Mutational analysis of a minibinder against Haloarcula dUTPase

The surface that the binder covers on deoxyuridine 5'-triphosphate nucleotidohydrolase (dUTPase) from Haloarcula is a largely nonpolar stretch of strands, bordered by loops and a short helix. The 68-residue minibinder lies across it mainly through its second and fourth helices.

Target sequence: MFKSGQFVADALGDLAESQVQPNGVDLTLGAVYEQVEPGRIERDGKTVGDRQEIEPNDGMYHLDRGGYIVEYADRVVIPEGHVGFLLPRSSLLRNSCMLDTAVWDAGYEGRGEGLLEVHHPIELEAGARVAQLVLADAAHEGTYEGSYQGENLQ

Starting binder sequence: GAEELIKEVLQAAKDGDALEGLKAMFQLNSEEIKEAIRVLEENGIDEVVVRQFSKIAELVEIFNKKQQ

The two are predicted to dock like this:
């Protein structure tokens, strides 16, 4: 069962009214990065390659075709008994941008990150609403304890 | 039925509405989800949108498998 946008907003806290939608909440663009060093994935370890933040020009990102890491400005909390889905807003899809969707497990807290695939140049304003988080009821055997717990919080 | 839900997935894709696509796909079984993606391709939906909806379909399949 998908939860109301108000339920999601209450779980996250500190959202603007404009971010609350009937079935979810809009997340805003906090930062954009390019990966500048290779990452490494081994059977018993992983590292994420170094990245560099792209500085907006007068609050505007001008992104050419490519892959980018976006950091959402909003703190996300996935409460017990739920799972989160992060989806692109239609404005991204209608502008040939793809946002990798993910399942966010119960217990996660952080300012999330996502892969933004840009297939045609686009301008994105810092703080623009770019994704929607929805919550669904889910059975689970534990809480998120992954490498990214608490990521980007400060 | 399934035919109506597949039409909803198609309309969601035309609108670029990933949430409506997700909601409709959750009501379909695995075979019907595959048919929905095929319908998008057959109806000339933009390649980027089809790829996004395919990723959503994969998440639905993963979630359904975990829930039995």
């Amino acid at each position: 069962m998908f939860k109301s946008g108000q339920f999601v907003a209450d779980a996250l806290g500190d959202l603007a009214e404009s971010q609350v939608q009937p079935n979810g909440v809009d997340l805003t663009l906090g930062a954009v990065y390019e990966q500048v060093e290779p990452g490494r994935i081994e059977r018993d370890g992983k590292t994420v390659g170094d990245r560099q933040e792209i500085e907006p020009n007068d609050g505007m990102y001008h992104l050419d075709r490519g892959g980018y890491i976006v950091e959402y400005a909003d703190r996300v909390v996935i409460p017990e008994g739920h799972v989160g889905f992060l989806l692109p807003r239609s404005s991204l899809l209608r502008n040939s941008c793809m946002l990798d969707t993910a399942v966010w497990d119960a217990g996660y807290e952080g300012r999330g990150e996502g892969l933004l695939e840009v297939h045609h140049p686009i301008e994105l304003e810092a703080g623009a609403r770019v994704a929607q988080l929805v919550l669904a009821d889910a059975a689970h055997e534990g809480t998120y304890e992954g490498s990214y717990q608490g990521e980007n919080l400060q | 039925g399934a035919e109506e839900l597949i039409k909803e997935v198609l309309q969601a894709a035309k609108d670029g509405d990933a949430l409506e696509g997700l909601k409709a796909m959750f009501q379909l079984n695995s075979e019907e989800i595959k048919e929905a993606i095929r319908v998008l391709e057959e109806n000339g939906i933009d390649e980027v949108v089809v790829r996004q909806f395919s990723k959503i379909a994969e998440l639905v399949e993963i979630f359904n498998k975990k829930q039995q």

All structures and outcomes are computed, each effect coming from a comparison of predicted complexes rather than from measurement. Each candidate mutates the running best binder, initially the starting design, and is carried forward only if it is predicted to improve on it.

(1) A18E+V48L alters Ala18 in helix 2, which rests on target Leu87 and Pro88, and Val48 in helix 4, which lies against target Ser96, Met98 and His119. This candidate is predicted to be a worse binder than the running best. Leu48 adds target Leu93 to its contacts, while Glu18 loses Leu87. A carboxylate beside nonpolar residues is a plausible cost, although the two mutations are not separated.

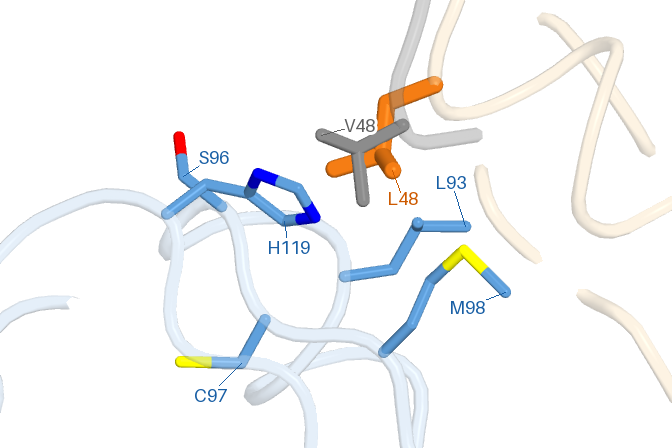
V48L near target Leu93, Ser96, Met98 and His119, with the old side chain gray, the new one orange and target residues blue. Only one of the repeated predictions is pictured each time, with dashes for its possible hydrogen bonds; the text goes by what most predictions agree on, which may be fewer bonds.

(2) F26L replaces a helix 2 ring that contacts target Phe2 and Phe85. Under this mutation, the modelled interface becomes neither stronger nor weaker. Leu26 keeps Phe2 but no longer reaches Phe85, suggesting that an aromatic ring is dispensable here.

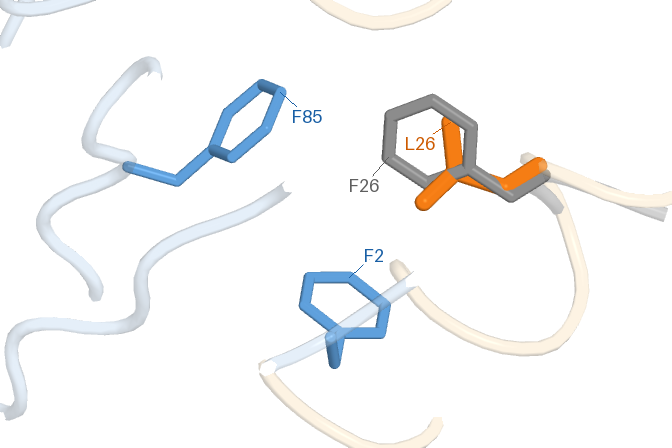
F26L beside target Phe2 and Phe85.

(3) L19N+L22W+Q67A changes Leu19, which meets target Leu87 and Val134, Leu22, which sits among target Phe2, Phe85 and Leu87, and Gln67, which hydrogen-bonds to the backbone of target Ala139. The candidate is expected to bind far less strongly. The model finds no reliable placement for it. A polar amide and a bulky indole may both disturb the nonpolar patch, but no single mutation can be blamed.

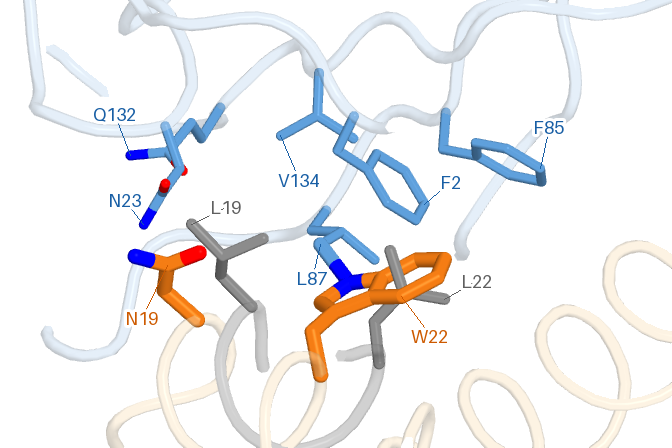
L22W and L19N among target Phe2, Phe85, Leu87 and Val134.

(4) F26M again replaces the ring lying against target Phe2 and Phe85. When it is introduced, predicted binding improves, and the candidate becomes the running best. Met26 retains both partners, whereas leucine kept only Phe2. Its flexible, unbranched chain may fit between the target's rings more comfortably than phenylalanine does, though the contacts alone do not explain the gain.

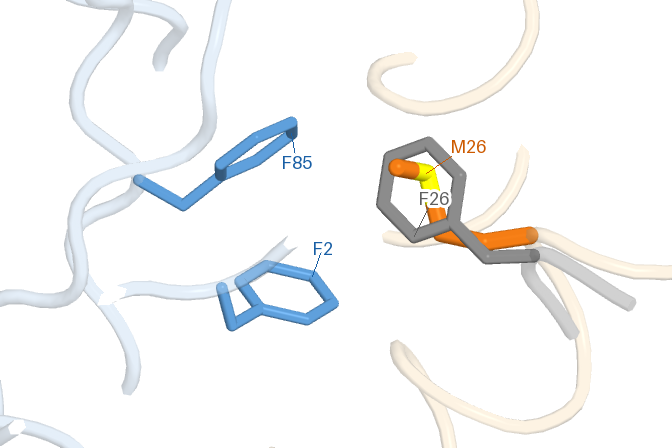
F26M beside target Phe2 and Phe85.

(5) G16S adds a side chain to a loop glycine that only grazes target Ser90 and Leu93. In the prediction, this candidate is about as good a binder as the running best. Ser16 lies against target Ser90, Leu93 and Arg94, so there is room here, but a serine may bury too little surface to matter.

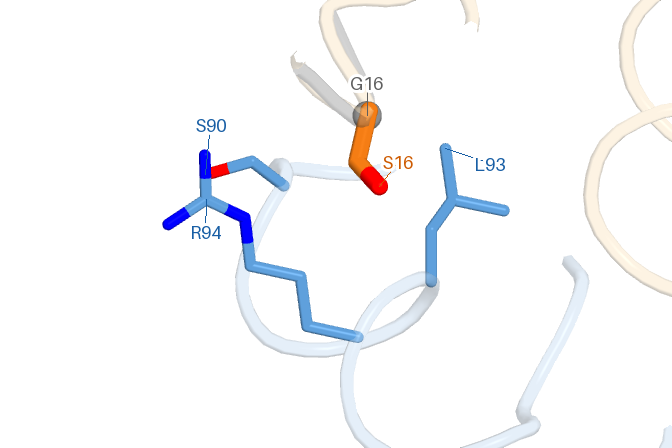
G16S facing target Ser90, Leu93 and Arg94.

(6) R51K+Q52Y+K66Y acts on helix 4. Arg51 touches target Met98, forms a salt bridge with Glu117 and hydrogen-bonds to His119. Gln52 lies among target Pro88, Leu93 and Met98 and hydrogen-bonds to the Leu99 backbone, while Lys66 pairs with target Asp105. The computed interface becomes weaker. Lys51 keeps its salt bridge but loses His119, Tyr52 bonds to target Thr101 instead of Leu99, and Tyr66 gives up the ion pair. Binder residues 48, 56 and 59 also lose contacts, suggesting that the larger ring at 52 shifts the helix.

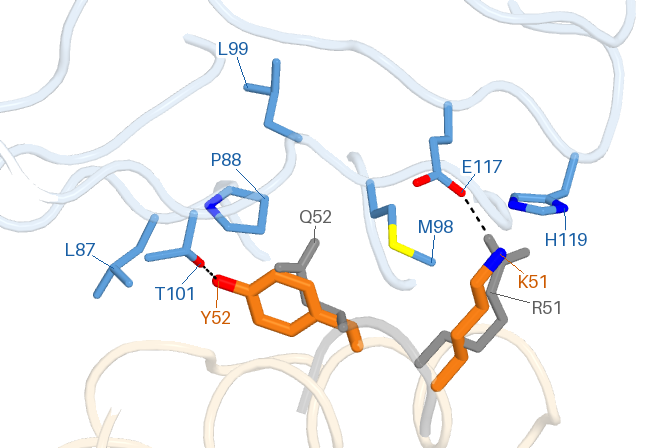
Q52Y and R51K near target Pro88, Met98, Leu99, Thr101, Glu117 and His119.

(7) D15E+I56V+K66V involves Asp15, joined to target Arg94 by a backbone hydrogen bond, Ile56, which rests on target Leu87, and Lys66, the partner of target Asp105. The candidate is predicted to bind less strongly. Glu15 preserves the hydrogen bond, but the shorter Val56 scarcely reaches Leu87 and Val66 makes no lasting contact. These two losses may add up.

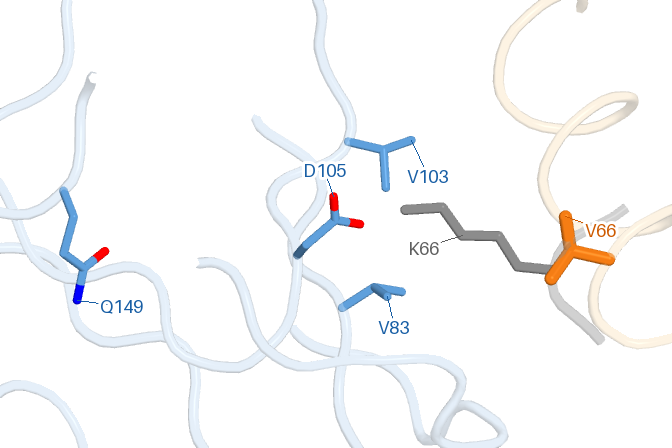
K66V near target Val83, Val103 and Asp105.

(8) L19F+I56V enlarges Leu19, which touches target Leu87 and Val134, and shortens Ile56, another neighbour of Leu87. Modelled binding is left essentially unchanged. Phe19 extends to target Phe2 and Asn23, while Val56 again draws back from Leu87 and binder Lys23 loses its hydrogen bond to target Asn23. Gains and losses may cancel, or each may be small.

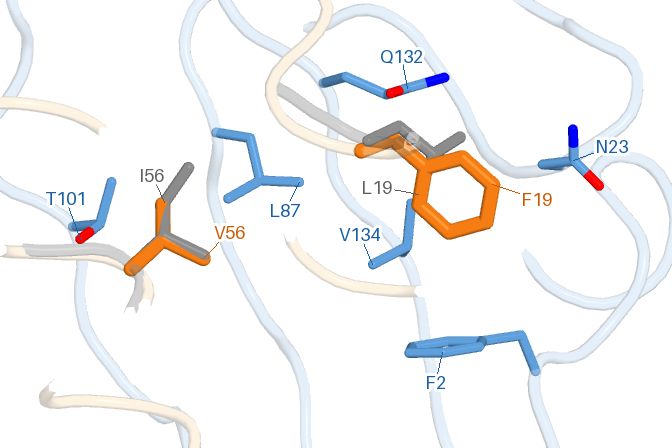
L19F and I56V around target Phe2, Asn23, Leu87 and Val134.

(9) R51K+L59N changes Arg51, which engages target Met98, Glu117 and His119, and Leu59, which covers target Phe85, Thr101, Ala102 and Val103. This candidate is predicted to be a better binder and becomes the running best. Lys51 keeps Met98 and the Glu117 salt bridge. Asn59 preserves most of the leucine's packing and adds a hydrogen bond to the Thr101 backbone. Satisfying an exposed backbone group is a plausible source of the gain, although neither mutation is tested alone.

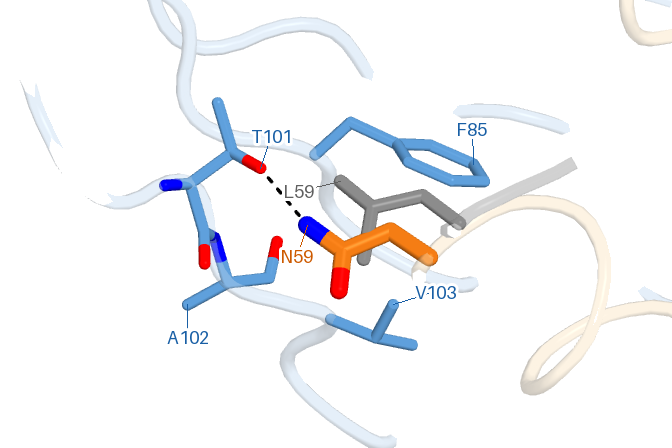
L59N against target Phe85, Thr101, Ala102 and Val103.

(10) L22R substitutes the leucine nestled among target Phe2, Phe85 and Leu87. Under this mutation, the predicted interface becomes much weaker, and no dependable binding arrangement emerges. The likely reason is that a guanidinium group would have to shed water in a nonpolar site with no counter-charge.

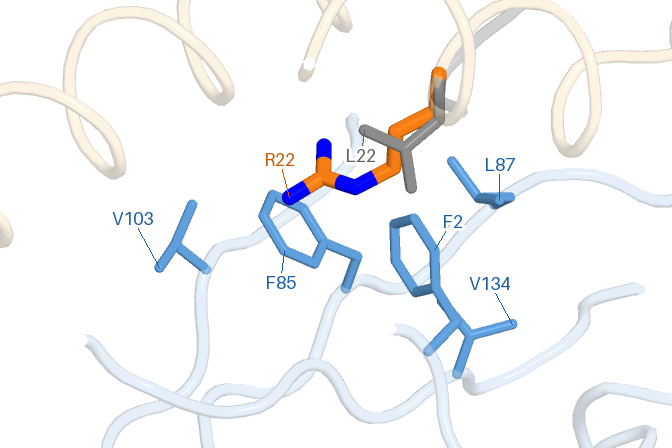
L22R, laid onto the earlier design's pose, among target Phe2, Phe85 and Leu87.

(11) A18Y replaces the methyl group facing target Leu87 and Pro88 with a phenol-bearing side chain. The candidate is expected to bind much less strongly. Tyr18 keeps both partners and reaches target Leu93, but binder Gln52 loses Leu93 and binder Val48 loses target Cys97. The ring appears to crowd helix 4, so additional contact at one position can come at the expense of others.

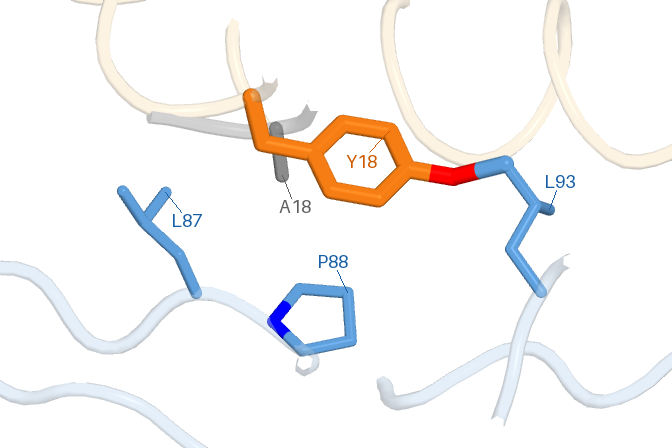
A18Y beside target Leu87, Pro88 and Leu93.

(12) L22N+K23E+K55Y alters Leu22 in the nonpolar patch, Lys23, which touches target Phe2 and hydrogen-bonds to target Asn23, and Lys55, which lies on target Met98 and Asp100. With these mutations, computed binding is greatly weakened, and the binder's position becomes uncertain. Loss of Leu22 may suffice, as it does with arginine, but removing a positive charge beside Asp100 could contribute.

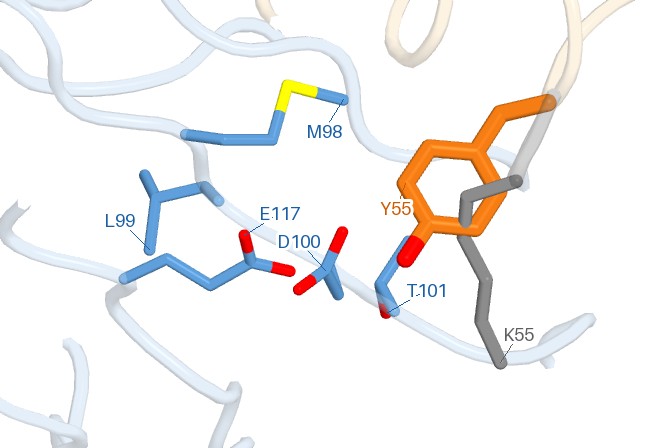
K55Y near target Met98, Asp100 and Glu117.

(13) K23N+Q52F removes Lys23, hydrogen-bonded to target Asn23, and Gln52, hydrogen-bonded to the backbone of target Leu99. The model makes this candidate a far worse binder than the running best. Both bonds disappear, though the binder's new Asn23 still touches target Phe2, and Phe52 still contacts target Pro88, Leu93 and Met98. Binder residues 48 and 56 lose contacts, as with tyrosine at 52, again suggesting that a ring fits poorly.

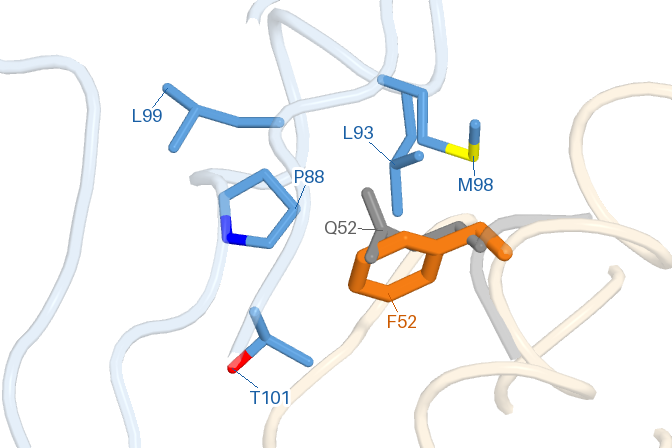
Q52F among target Pro88, Leu93, Met98 and Leu99.

(14) Q52W+N59R replaces the binder amides that bond to the target backbone at Leu99 and Thr101, respectively. The modelled interface becomes much weaker. Trp52 hydrogen-bonds to both of those residues, yet Arg59 retains only target Val103, binder Met26 loses target Phe85, and binder Ile56 loses target Leu87. A bond to Leu99 is evidently not enough, and the bulk of either new side chain may unseat the surrounding packing.

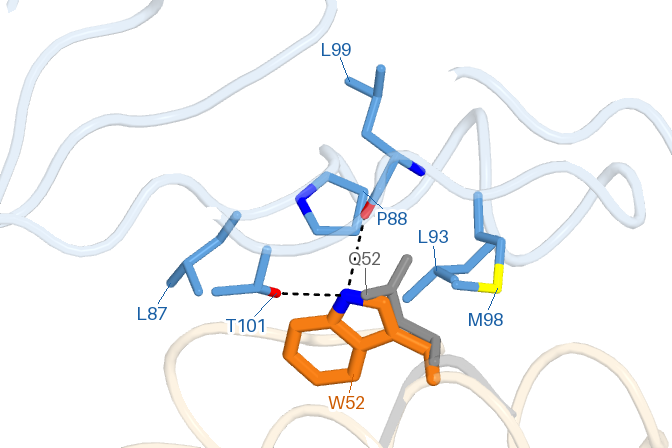
Q52W among target Leu87, Pro88, Leu93, Met98, Leu99 and Thr101.

(15) G16N+K23F+K66S changes Gly16, at the edge of target Ser90 and Leu93, Lys23, against target Phe2 and Asn23, and Lys66, paired with target Asp105. The candidate is predicted to bind about as strongly. Asn16 contacts target Ser90, Leu93 and Arg94, Phe23 keeps its neighbours without the hydrogen bond, and Ser66 loses the salt bridge. Both lysine interactions therefore seem expendable, unless new packing compensates for them.

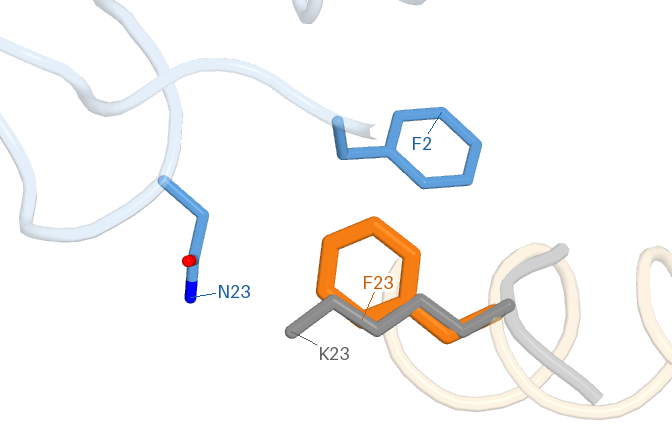
K23F beside target Phe2 and Asn23.

(16) L22R+K23V+M26H alters three helix 2 residues that all touch target Phe2, with Leu22 and Met26 also covering target Phe85. When they are mutated together, predicted binding is severely weakened, and no credible complex results. Since L22R has this effect alone, little can be learned about the other two mutations.

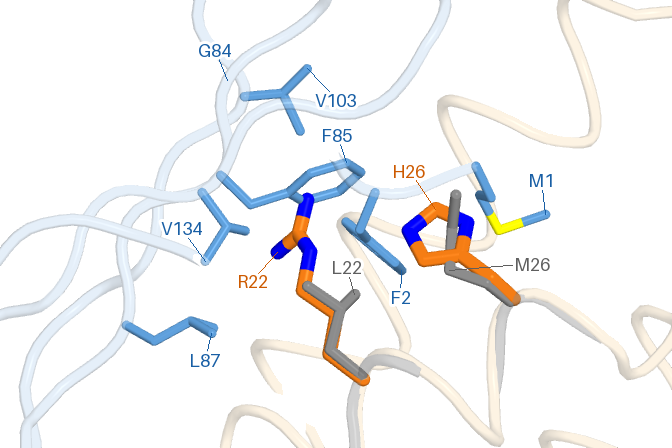
L22R and M26H, laid onto the earlier design's pose, near target Phe2, Phe85 and Leu87.

(17) Q52R exchanges the glutamine that sits among target Pro88, Leu93 and Met98 and bonds to the Leu99 backbone. This candidate is computed to be a far worse binder, with no trustworthy placement on the target. Arginine can donate hydrogen bonds, but it is probably too long and too strongly hydrated for a site that accommodates a neutral amide.

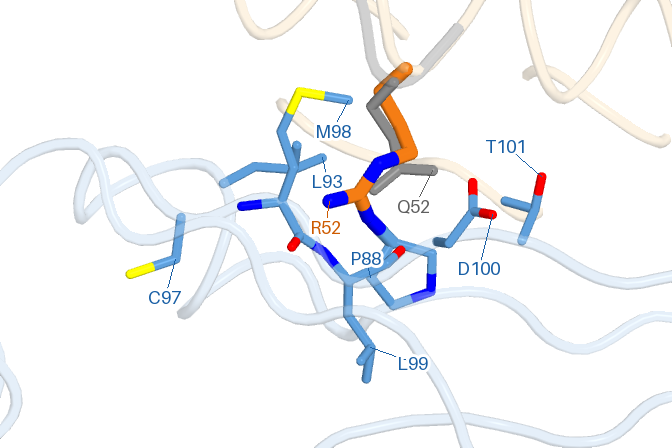
Q52R near target Pro88, Leu93, Met98 and Leu99.

(18) Q52K+K66H+Q67E changes the same Gln52, together with Lys66, paired with target Asp105, and Gln67, which touches target Ala138 and bonds to the Ala139 backbone. The interface is expected to become much weaker, and the model again cannot settle the binder's position. By analogy with arginine, a charge at 52 is the likeliest cause, though it is not isolated here.

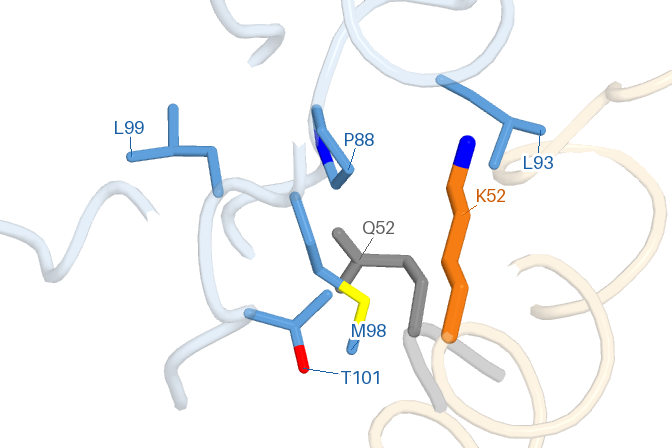
Q52K near target Pro88, Leu93, Met98 and Leu99.

(19) E8Q+G16Y+E32Q neutralises Glu8 in helix 1 and Glu32 in helix 3, neither in steady contact with the target, and replaces Gly16, which skims target Ser90 and Leu93. The candidate is predicted to bind more strongly and becomes the running best. Tyr16 lies against target Ser90, Leu93 and Arg94, while both glutamines remain off the interface. Serine and asparagine reach the same residues without a net gain, so the ring's broader surface may matter. Removing two negative charges could also help against this acidic target.

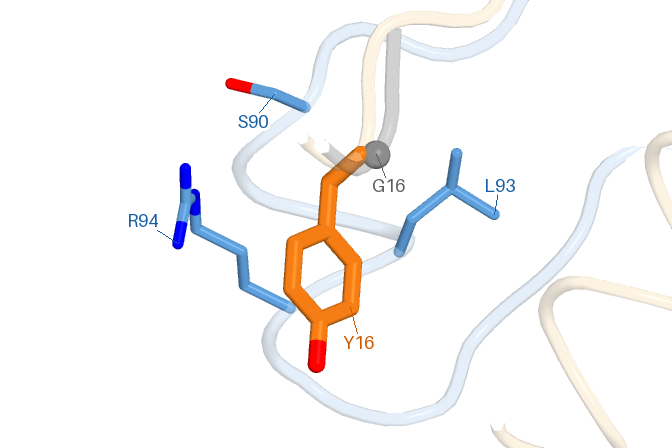
G16Y facing target Ser90, Leu93 and Arg94.

The best design overall carries E8Q+G16Y+F26M+E32Q+R51K+L59N. It is predicted to bind far better than the starting design, and its interface is modelled with confidence.

Final binder sequence: GAEELIKQVLQAAKDYDALEGLKAMMQLNSEQIKEAIRVLEENGIDEVVVKQFSKIAENVEIFNKKQQ

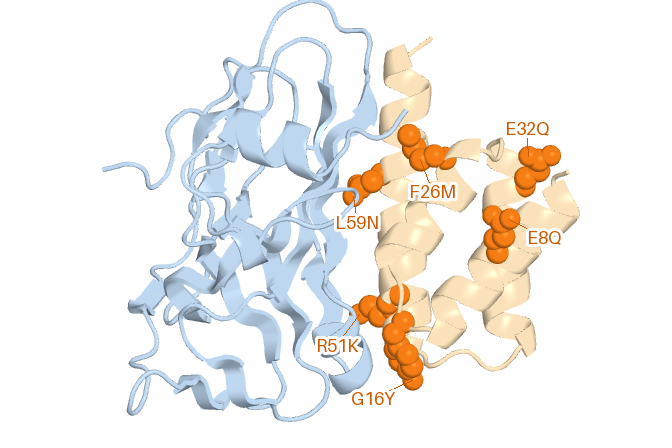
The final complex, with the target pale blue, the binder pale orange and side chains that differ from the start as orange spheres.

The predictions favor a binder that covers target Phe2, Phe85, Leu87 and Val134 with well-fitted nonpolar side chains: leucine at 22, methionine at 26, and leucine or possibly phenylalanine at 19, supported by Ile56. They also favor neutral amides directed at the target backbone, glutamine at 52 for Leu99 and, less certainly, asparagine at 59 for Thr101. The best design sets lysines at 51 and 55 opposite target Glu117 and Asp100, and a tyrosine at 16 over target Ser90, Leu93 and Arg94, though their individual contributions are untested. Binder positions 23 and 66 appear more tolerant. The changes to avoid are charge at 22 or 52, bulk at 18, and probably aromatic rings at 52.